# Editing an antibody Fv against killer suppression protein HigA

The target is killer suppression protein HigA. The site addressed here consists mostly of loops, with a small contribution from strands, and it mixes charged side chains with hydrophobic patches and exposed backbone.

Target sequence: MLVKYENKKIEDICFDKRKMVQKLGQRQSKKLTQRLNEIKASDNLAILSMLPAPRCHQLKGKRDNQFAVDLVHPFRLIFEPYHDPMPLKSDGGFDLSKITTILIIEVVDYHD

The binder is an antibody Fv, made of heavy and light variable domains.

Starting design: VH: QVQLQESGPGLVKPSQTLSLTCSFSGFSLTTSGLAVGWIRQPSGKGLEWLAYIYYEGETDYNPSLKSRLTISKDTSKNQVSLKITSVTAADTAVYFCARARRGFLQYWGQGTLVTVSS VL: DIQMTQSTSSLSASVGDRVTITCRASQRIRKKLAWYQQKPGKAVKLLIYYASNLRSGVPSRFSGSGSGTDYTLTISSLQQEDFATYFCQQAKSGTATFGQGTKLEIK

Predicted structure:
Amino acid sequence: MLVKYENKKIEDICFDKRKMVQKLGQRQSKKLTQRLNEIKASDNLAILSMLPAPRCHQLKGKRDNQFAVDLVHPFRLIFEPYHDPMPLKSDGGFDLSKITTILIIEVVDYHD
Amino acid sequence: QVQLQESGPGLVKPSQTLSLTCSFSGFSLTTSGLAVGWIRQPSGKGLEWLAYIYYEGETDYNPSLKSRLTISKDTSKNQVSLKITSVTAADTAVYFCARARRGFLQYWGQGTLVTVSS
Amino acid sequence: DIQMTQSTSSLSASVGDRVTITCRASQRIRKKLAWYQQKPGKAVKLLIYYASNLRSGVPSRFSGSGSGTDYTLTISSLQQEDFATYFCQQAKSGTATFGQGTKLEIK
């Protein structure tokens, strides 16, 4: 999938290895790099969601337009679909097989 | 055939609590991703969002009004209720309920007028 | 707290005109923007969501565009039934705020 970044801060964390390690530490940085590579190698969000280790899932409630993949517990990488127009099914849910571009939002200590 | 209908007291005296009920059909507020919200419109003015209640029971409130608002649901009756405490003339408005998904208000009721007057 | 500004409160136009209504957010809203139509005595109608997604059953003369903080609703050829008040609304993260509305009137 094509990967975009919400702002310069998250882009630097994801792109600059020194800033990534400084911000997240070695263990989270290795996992973040692995997750970014898996995202880029997946043709669409449906394929990414089939991988067991990332545990990719849609968030609930007010964040149900966002998705998470696991880093090292309890940290997650948060992202959302980035399309114009947005690919939706007739029931209003995301059409994951048509989501090919995502926007990286943040790395967060997230408890579900 | 999603439908929502507001019901309320019509007239409320200042300092009292305003209670509103949204009765809906064609969906259940147990369906994942759905919320019901309340929006008001004073005569000749814009729309003001008041609150959401989500399918899992989470709530969100307009920060400027949060201390006066309580939203609740009865999923067995397909109803959502809103209470506004300590009302004043500034609370005079048409009150709408609406079904939301991802914050987009897909279906609206016709609205109910509430007048706050002594 | 995200504020939505519609700088034009009233707009006069004729049937057949191309009309553009603008909306500005106080911060970036990631295209989480809706447009609504309101007519007296009728339920409010969602026209556009995600800034550019046309709702099923809405005429194709309506279109939405924009990104970041600046968004527009366009009616390509105004019809008699399009005279109404139009509101933008942000849908970012658990809150909703509306623009002040733009009333579209017959010239």

Binder residues carry the prefix H: or L: for the heavy or light chain, and residues without a prefix belong to the target. Numbering runs sequentially along each chain and follows no antibody scheme. All structures and binding effects here are computed estimates that have not been tested experimentally.

At the start, CDR-H2 meets Gly61 and Lys62, while CDR-H3 reaches Asn65, Gly92 and Phe94. CDR-L1 forms salt bridges with Glu6, Glu80 and Asp84, and CDR-L2 lies along the loop from Asp84 to Leu88. Each variant is made from the best design so far, called the current lead.

1. Following H:R101Y and L:S52R, how does the binder compare with the starting design? Result: It is predicted to bind far worse. In the starting design, H:Arg101 rests against Gly92 and L:Ser52 hydrogen-bonds to Asp84. The variant has no reliable modeled placement, so its contacts are unknown. A rigid ring beside the glycine or a long arginine in a serine's space may fit poorly, but the effects cannot be separated. Neither edit is kept.

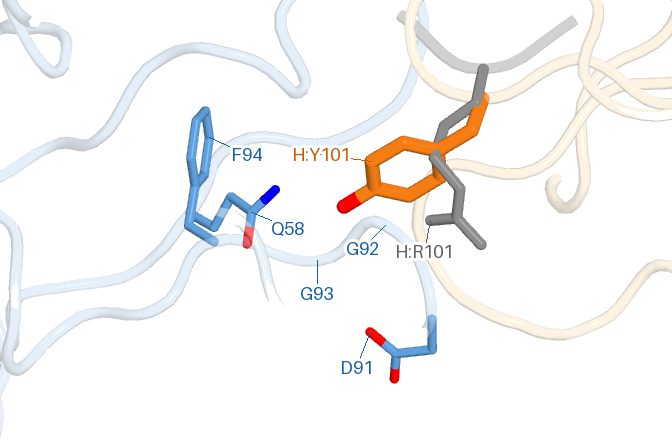
H:R101Y near target Asp91, Gly92 and Phe94, with the old side chain in gray, the new one in orange and target residues in blue. Each close-up shows one of several predicted models, with close polar atoms joined by dashes; only those that persist from model to model count as bonds in the text.

2. True or false: L:G94H strengthens binding. Result: False; predicted binding is essentially unchanged. L:Gly94 in CDR-L3 only grazes Lys62, whereas histidine packs against it. Elsewhere, H:Tyr55 replaces H:Tyr54 against Gly61, and L:Arg30 loses its packing on Glu80. The gains and losses may cancel, and the current lead stays.

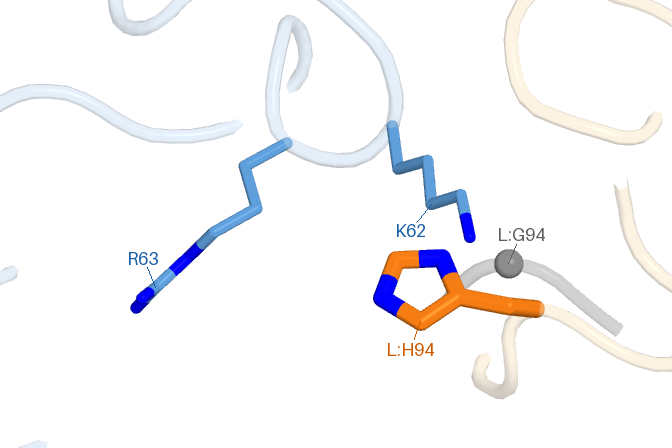
L:G94H beside target Lys62 and Arg63.

3. Do H:D60W and L:Y50V improve affinity for the target? Result: No, predicted affinity drops sharply. H:Asp60 forms a salt bridge with Lys62, and L:Tyr50 lies against Met86 and Leu88. Tryptophan cannot supply the charge, and valine has less reach toward those hydrophobic side chains. Either loss could matter, but the modeled complex is too uncertain to show which. The edits are dropped.

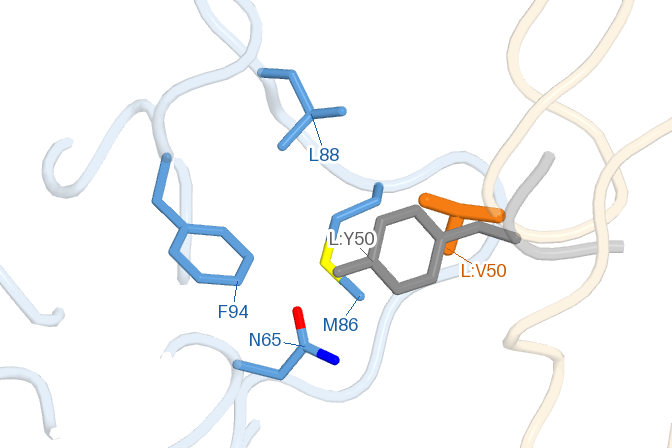
L:Y50V with target Asn65, Met86, Leu88 and Phe94.

4. What happens to binding with H:E58G? Result: Predicted binding stays about where it was. H:Glu58 in CDR-H2 only brushes Gly61 and Lys62, and glycine makes no lasting contact. The glutamate seems to contribute little in this setting. The current lead is unchanged.

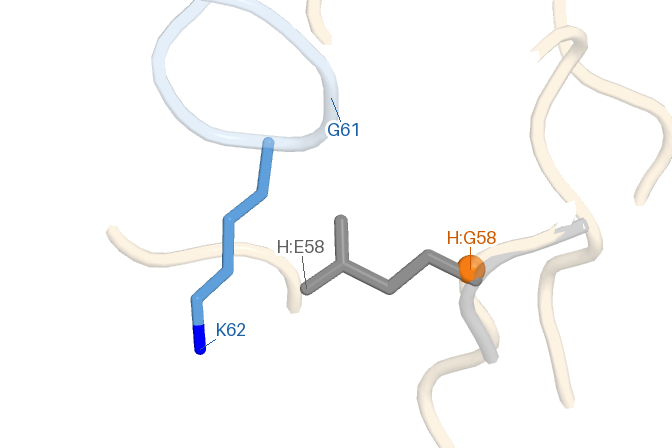
H:E58G near target Gly61 and Lys62.

5. After H:Y54F and L:Y50G, how does binding compare with the current lead? Result: It is predicted to be far weaker. H:Tyr54 sits against Gly61 and Lys62, and phenylalanine preserves its ring, while glycine at L:50 removes the whole side chain that covers Met86 and Leu88. That larger loss is the likelier cause on chemical grounds, though there is no dependable bound arrangement to check. Both tyrosines stay.

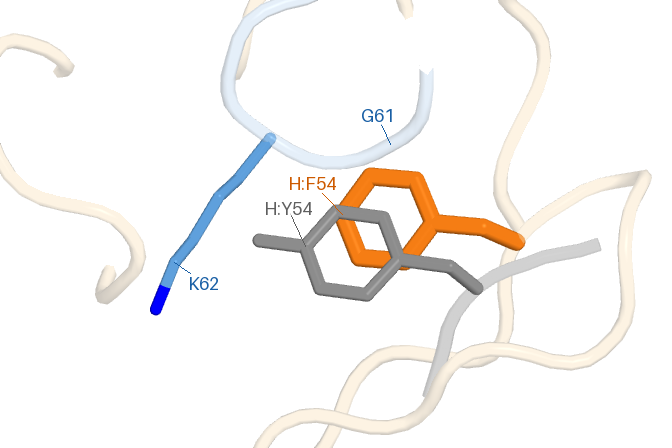
H:Y54F beside target Gly61 and Lys62.

6. True or false: H:Y54Q with L:S52V strengthens binding. Result: False; computed binding is about the same. Glutamine gives up the tyrosine's packing on Gly61 and Lys62, keeping only a faint touch on Gly61. Valine trades the serine's hydrogen bond to Asp84 for packing against Asp84 and Pro85. Either both positions tolerate these changes or one offsets the other. Neither edit is carried forward.

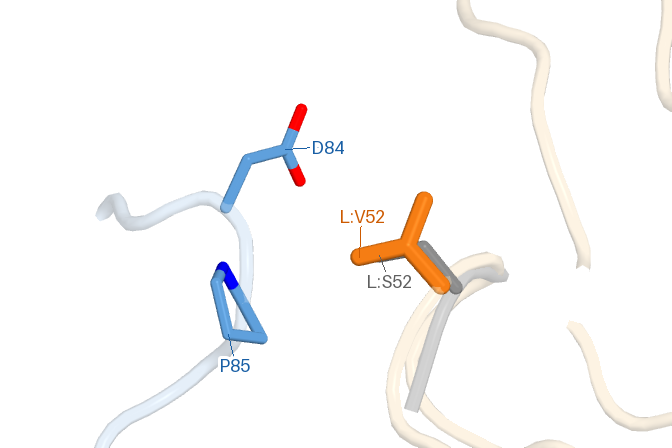
L:S52V next to target Asp84 and Pro85.

7. Does affinity improve with H:T30S and H:R101Q? Result: Yes, predicted affinity improves. Position H:30 in CDR-H1 has no stable target contact before or after. H:Gln101 lies against Gly92 as the arginine did, and L:Tyr50 gains a hydrogen bond to Asn65. A shorter, neutral amide may suit the exposed backbone around Gly92, although an indirect effect of the serine cannot be excluded. This variant becomes the current lead.

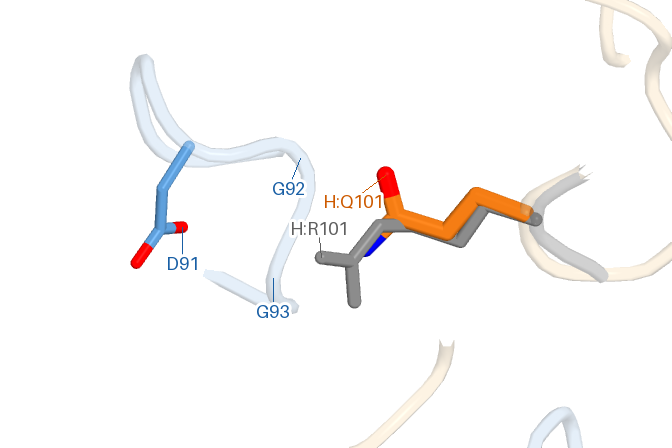
H:R101Q alongside target Asp91, Gly92 and Gly93.

8. Suppose H:R102L and L:K31N are introduced: what happens to binding? Result: It is predicted to hold steady. Leucine retains the arginine's packing on Asp64, Asn65 and Phe94 but loses its hydrogen bond to the Gly92 backbone. Asparagine gives up the lysine's salt bridge and hardly reaches Asp84. Lys62 also loses its packing with H:Tyr54 and its salt bridge with H:Asp60, and L:Arg30 stops packing against Glu6. The contacts do not explain why these losses cost so little. The current lead stays.

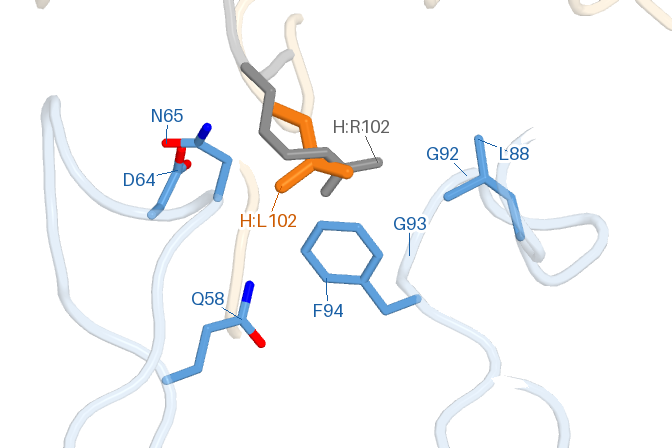
H:R102L among target Asp64, Asn65, Gly92 and Phe94.

9. With L:S93V and L:G94L, how does the binder compare with the current lead? Result: It is predicted to bind much more weakly. Valine loses the serine's light touch on Lys62 and Arg63, while leucine settles against Lys62. Further away, L:Arg30 loses its packing on Ile105, and Asn65 loses its packing with L:Lys32 and its hydrogen bond with L:Tyr50. Adjacent hydrophobic side chains in CDR-L3 may shift how the light chain sits. The edits are discarded.

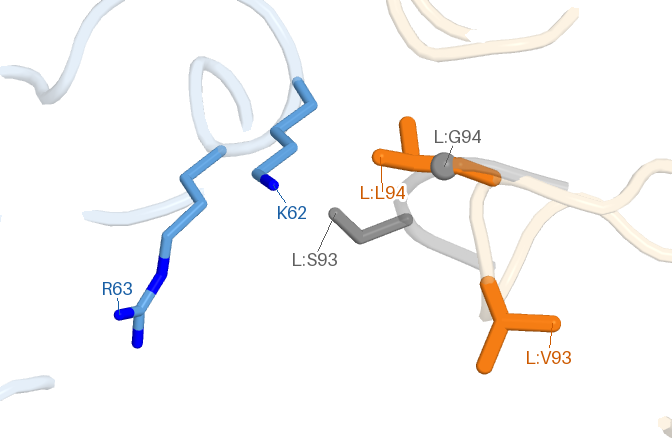
L:S93V and L:G94L near target Lys62 and Arg63.

10. True or false: H:E56T, H:R102L and L:S52K together strengthen binding. Result: False; predicted binding gets far weaker. Threonine packs against Lys60, which the glutamate only skimmed, and H:Tyr55 joins it there. L:Lys52 replaces a hydrogen bond to Asp84 with a salt bridge. However, H:Leu102 again lacks the bond to Gly92, L:Arg30 loses packing on Glu6 and Ile105, and L:Tyr50 loses its bond to Asn65. Since variant 8 tolerates the leucine, the other edits or the combination are more likely responsible. None is kept.

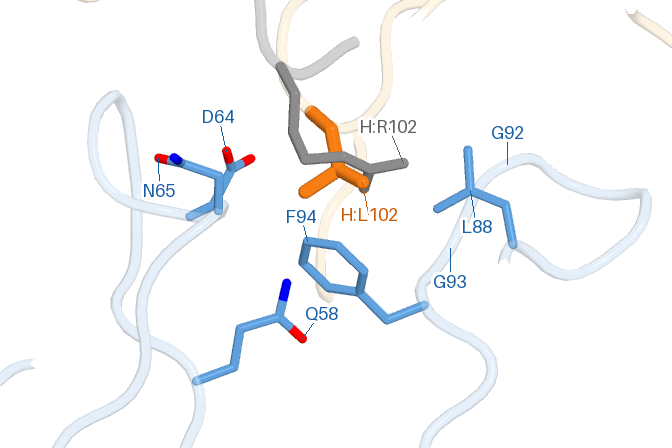
H:R102L with target Asp64, Asn65, Leu88, Gly92 and Phe94.

11. Does L:R30Y improve this binder's affinity? Result: No, predicted affinity falls steeply. L:Arg30 in CDR-L1 forms salt bridges with Glu6 and Glu80 and lies against Leu103 and Ile105. With tyrosine, the binder cannot be placed with confidence. The ring and its hydroxyl may be a poor match for this patch in the current lead, but no contacts are available to confirm that. The edit is dropped.

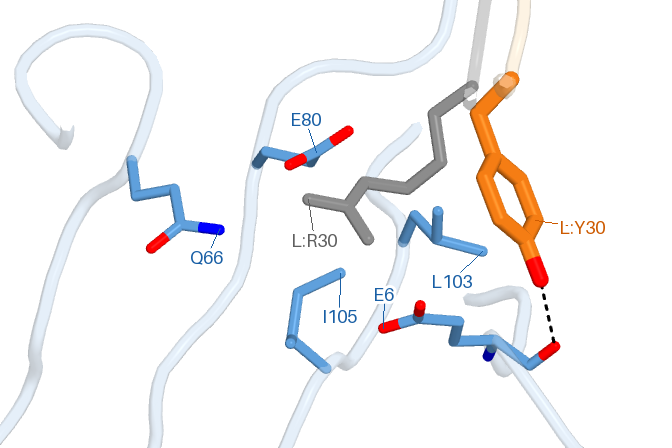
L:R30Y near target Glu6, Glu80, Leu103 and Ile105.

12. What happens to binding if H:Y54L and L:N53E go in? Result: Predicted binding decreases greatly. H:Tyr54 contacts Gly61 and Lys62, while L:Asn53 rests on Pro85 and Met86 and hydrogen-bonds to the Met86 backbone. The variant's placement is unresolved. Glutamate lacks the amide's hydrogen-bond donor and brings negative charge toward the loop carrying Asp84, which could hurt, though the leucine may contribute too. The current lead stays.

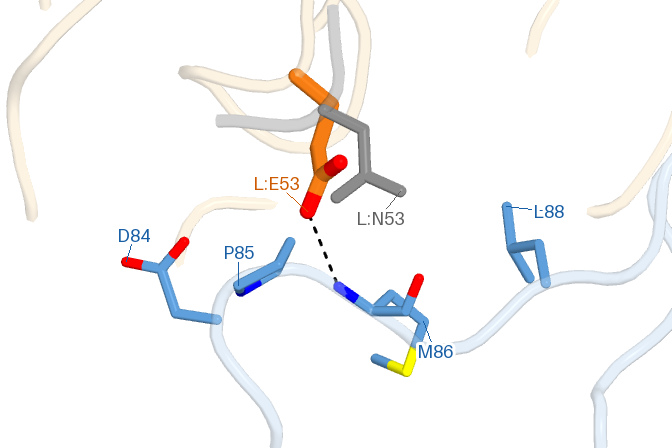
L:N53E beside target Asp84, Pro85, Met86 and Leu88.

13. Following H:G33K, H:Q101D and L:Y50S, how does binding compare with the current lead? Result: It is predicted to be far worse. H:Gly33 lies at the edge of Asp64, H:Gln101 meets Gly92, and L:Tyr50 engages Asn65, Met86 and Leu88. No trustworthy complex emerges for the variant. Aspartate might be repelled by Asp91, and shrinking L:Tyr50 once more accompanies a large loss, though always alongside other edits. None is carried forward.

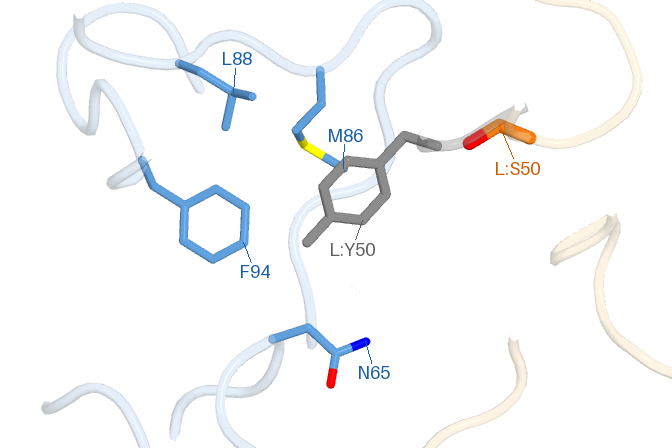
L:Y50S with target Asn65, Met86, Leu88 and Phe94.

14. True or false: L:K31L with L:G94S strengthens binding. Result: True, predicted binding improves. Leucine exchanges the salt bridge to Asp84 for packing against Tyr82 and Asp84, and serine makes firmer contact with Lys62 than glycine did. H:Glu58 now packs against Lys62 and hydrogen-bonds to its backbone. In return, H:Arg102 loses its packing on Asp64, and Asn65 loses its L:Lys32 packing and L:Tyr50 hydrogen bond. Hydrophobic contact with Tyr82 and a compact neighbor for Lys62 could each help. Both edits enter the current lead.

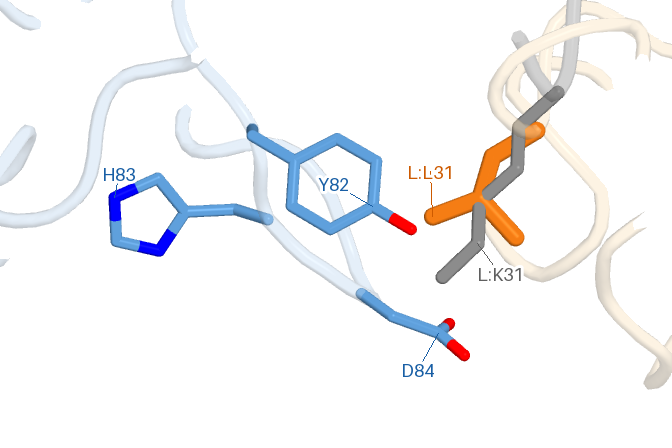
L:K31L next to target Tyr82, His83 and Asp84.

15. Do H:Y55D, H:E58T and H:R102N improve affinity? Result: Yes, computed affinity rises. Aspartate loses the tyrosine's glancing contacts with Lys60, Gly61 and Asp64. Threonine gives up the glutamate's hold on Lys62 and just brushes Gly61. Asparagine stays against Asn65 but lacks the arginine's contacts with Phe94 and Gly92. H:Asp60 gains packing on Lys62, yet the contacts alone do not explain the improvement. Smaller side chains may simply be easier to accommodate. This variant becomes the current lead.

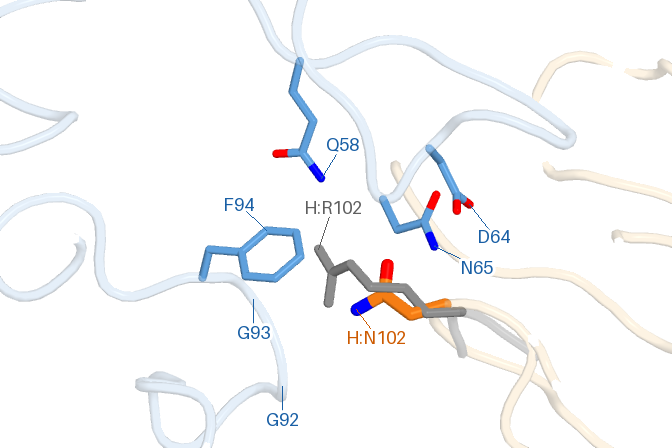
H:R102N among target Asp64, Asn65, Gly92 and Phe94.

16. Suppose L:R30F is introduced: what happens to binding? Result: Predicted binding increases. Phenylalanine loses the salt bridges and the packing on Glu80 and Ile105, but it stays against Glu6 and Leu103 and adds Tyr82. This patch can apparently favor a nonpolar ring over a positive charge. The contrast with tyrosine in variant 11 may reflect the hydroxyl or the intervening edits, including neighboring L:Leu31. The edit joins the current lead.

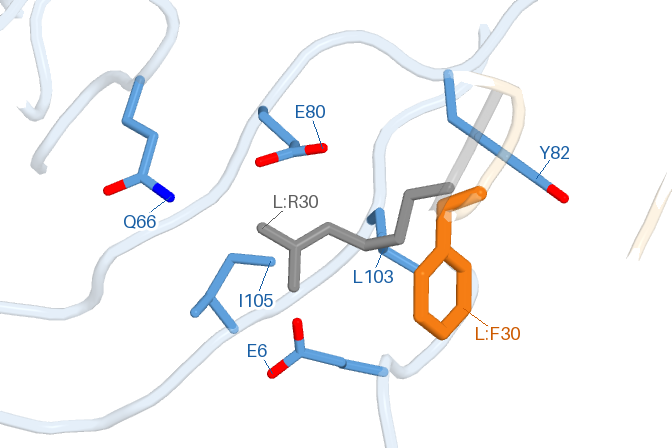
L:R30F near target Glu6, Glu80, Tyr82 and Leu103.

17. After L:N53Y and L:S94Y, how does the binder compare with the current lead? Result: It is predicted to bind far worse. L:Asn53 fits against Pro85 and Met86, bonding to the Met86 backbone, and L:Ser94 sits against Lys62. Large rings may crowd either spot or disrupt that bond, but the variant's position is too uncertain to tell. Neither edit is kept.

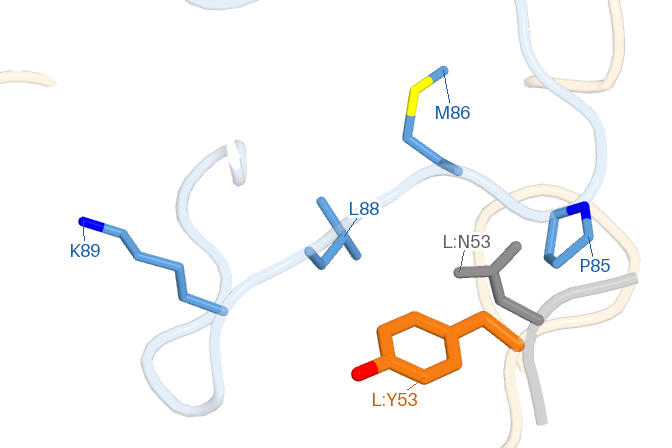
L:N53Y beside target Pro85, Met86, Leu88 and Lys89.

The best design overall is variant 16, which is predicted to bind far better than the start and has a confidently modeled interface. It carries H:T30S, H:Y55D, H:E58T, H:R101Q, H:R102N, L:R30F, L:K31L and L:G94S.

Final design: VH: QVQLQESGPGLVKPSQTLSLTCSFSGFSLSTSGLAVGWIRQPSGKGLEWLAYIYDEGTTDYNPSLKSRLTISKDTSKNQVSLKITSVTAADTAVYFCARAQNGFLQYWGQGTLVTVSS VL: DIQMTQSTSSLSASVGDRVTITCRASQRIFLKLAWYQQKPGKAVKLLIYYASNLRSGVPSRFSGSGSGTDYTLTISSLQQEDFATYFCQQAKSSTATFGQGTKLEIK

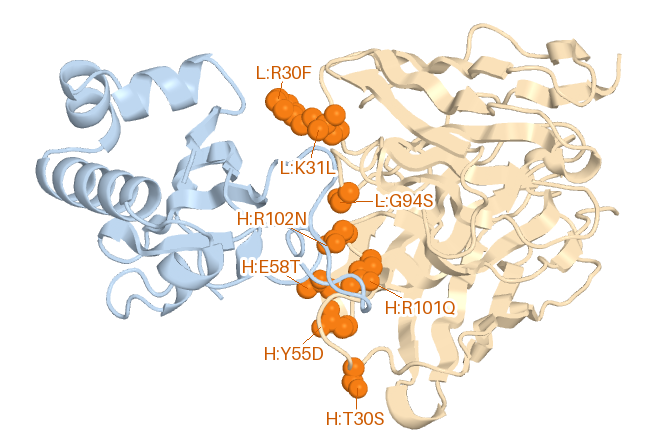
The whole final complex, with the target in pale blue, the binder in pale orange and side chains that differ from the start as orange spheres.

So what does this target want from a binder? In CDR-L1, the predictions favor nonpolar side chains, with L:Phe30 against Tyr82 and Leu103 and L:Leu31 against Tyr82 and Asp84. The nearby glutamates still have charged partners, as L:Lys32 pairs with Glu80 and L:Lys92 with Glu6. Along the Met86 loop, the favored design keeps the rings of L:Tyr49 and L:Tyr50 on hydrophobic side chains, with small polar L:Ser52 and L:Asn53 bonding to Asp84 and the Met86 backbone.

In CDR-H3, the predictions favor neutral amides over the starting arginines: H:Gln101 hydrogen-bonds to the backbone of Asp91 and Gly92, and H:Asn102 rests on Asn65. H:Tyr54, H:Asp60 and compact L:Ser94 surround Lys62, while H:Glu56 bonds to the Gly61 backbone. H:Asp55 is a less certain asset, since it lies close to the like-charged Asp64.

The predictions argue against shrinking L:Tyr50, putting glutamate or tyrosine at L:53, and making L:93 and L:94 hydrophobic together. Those warnings, like most of the gains, come from combined edits. Only at L:30 do single edits clearly change the outcome: the predictions favor phenylalanine and disfavor tyrosine, each in the design where it is tried.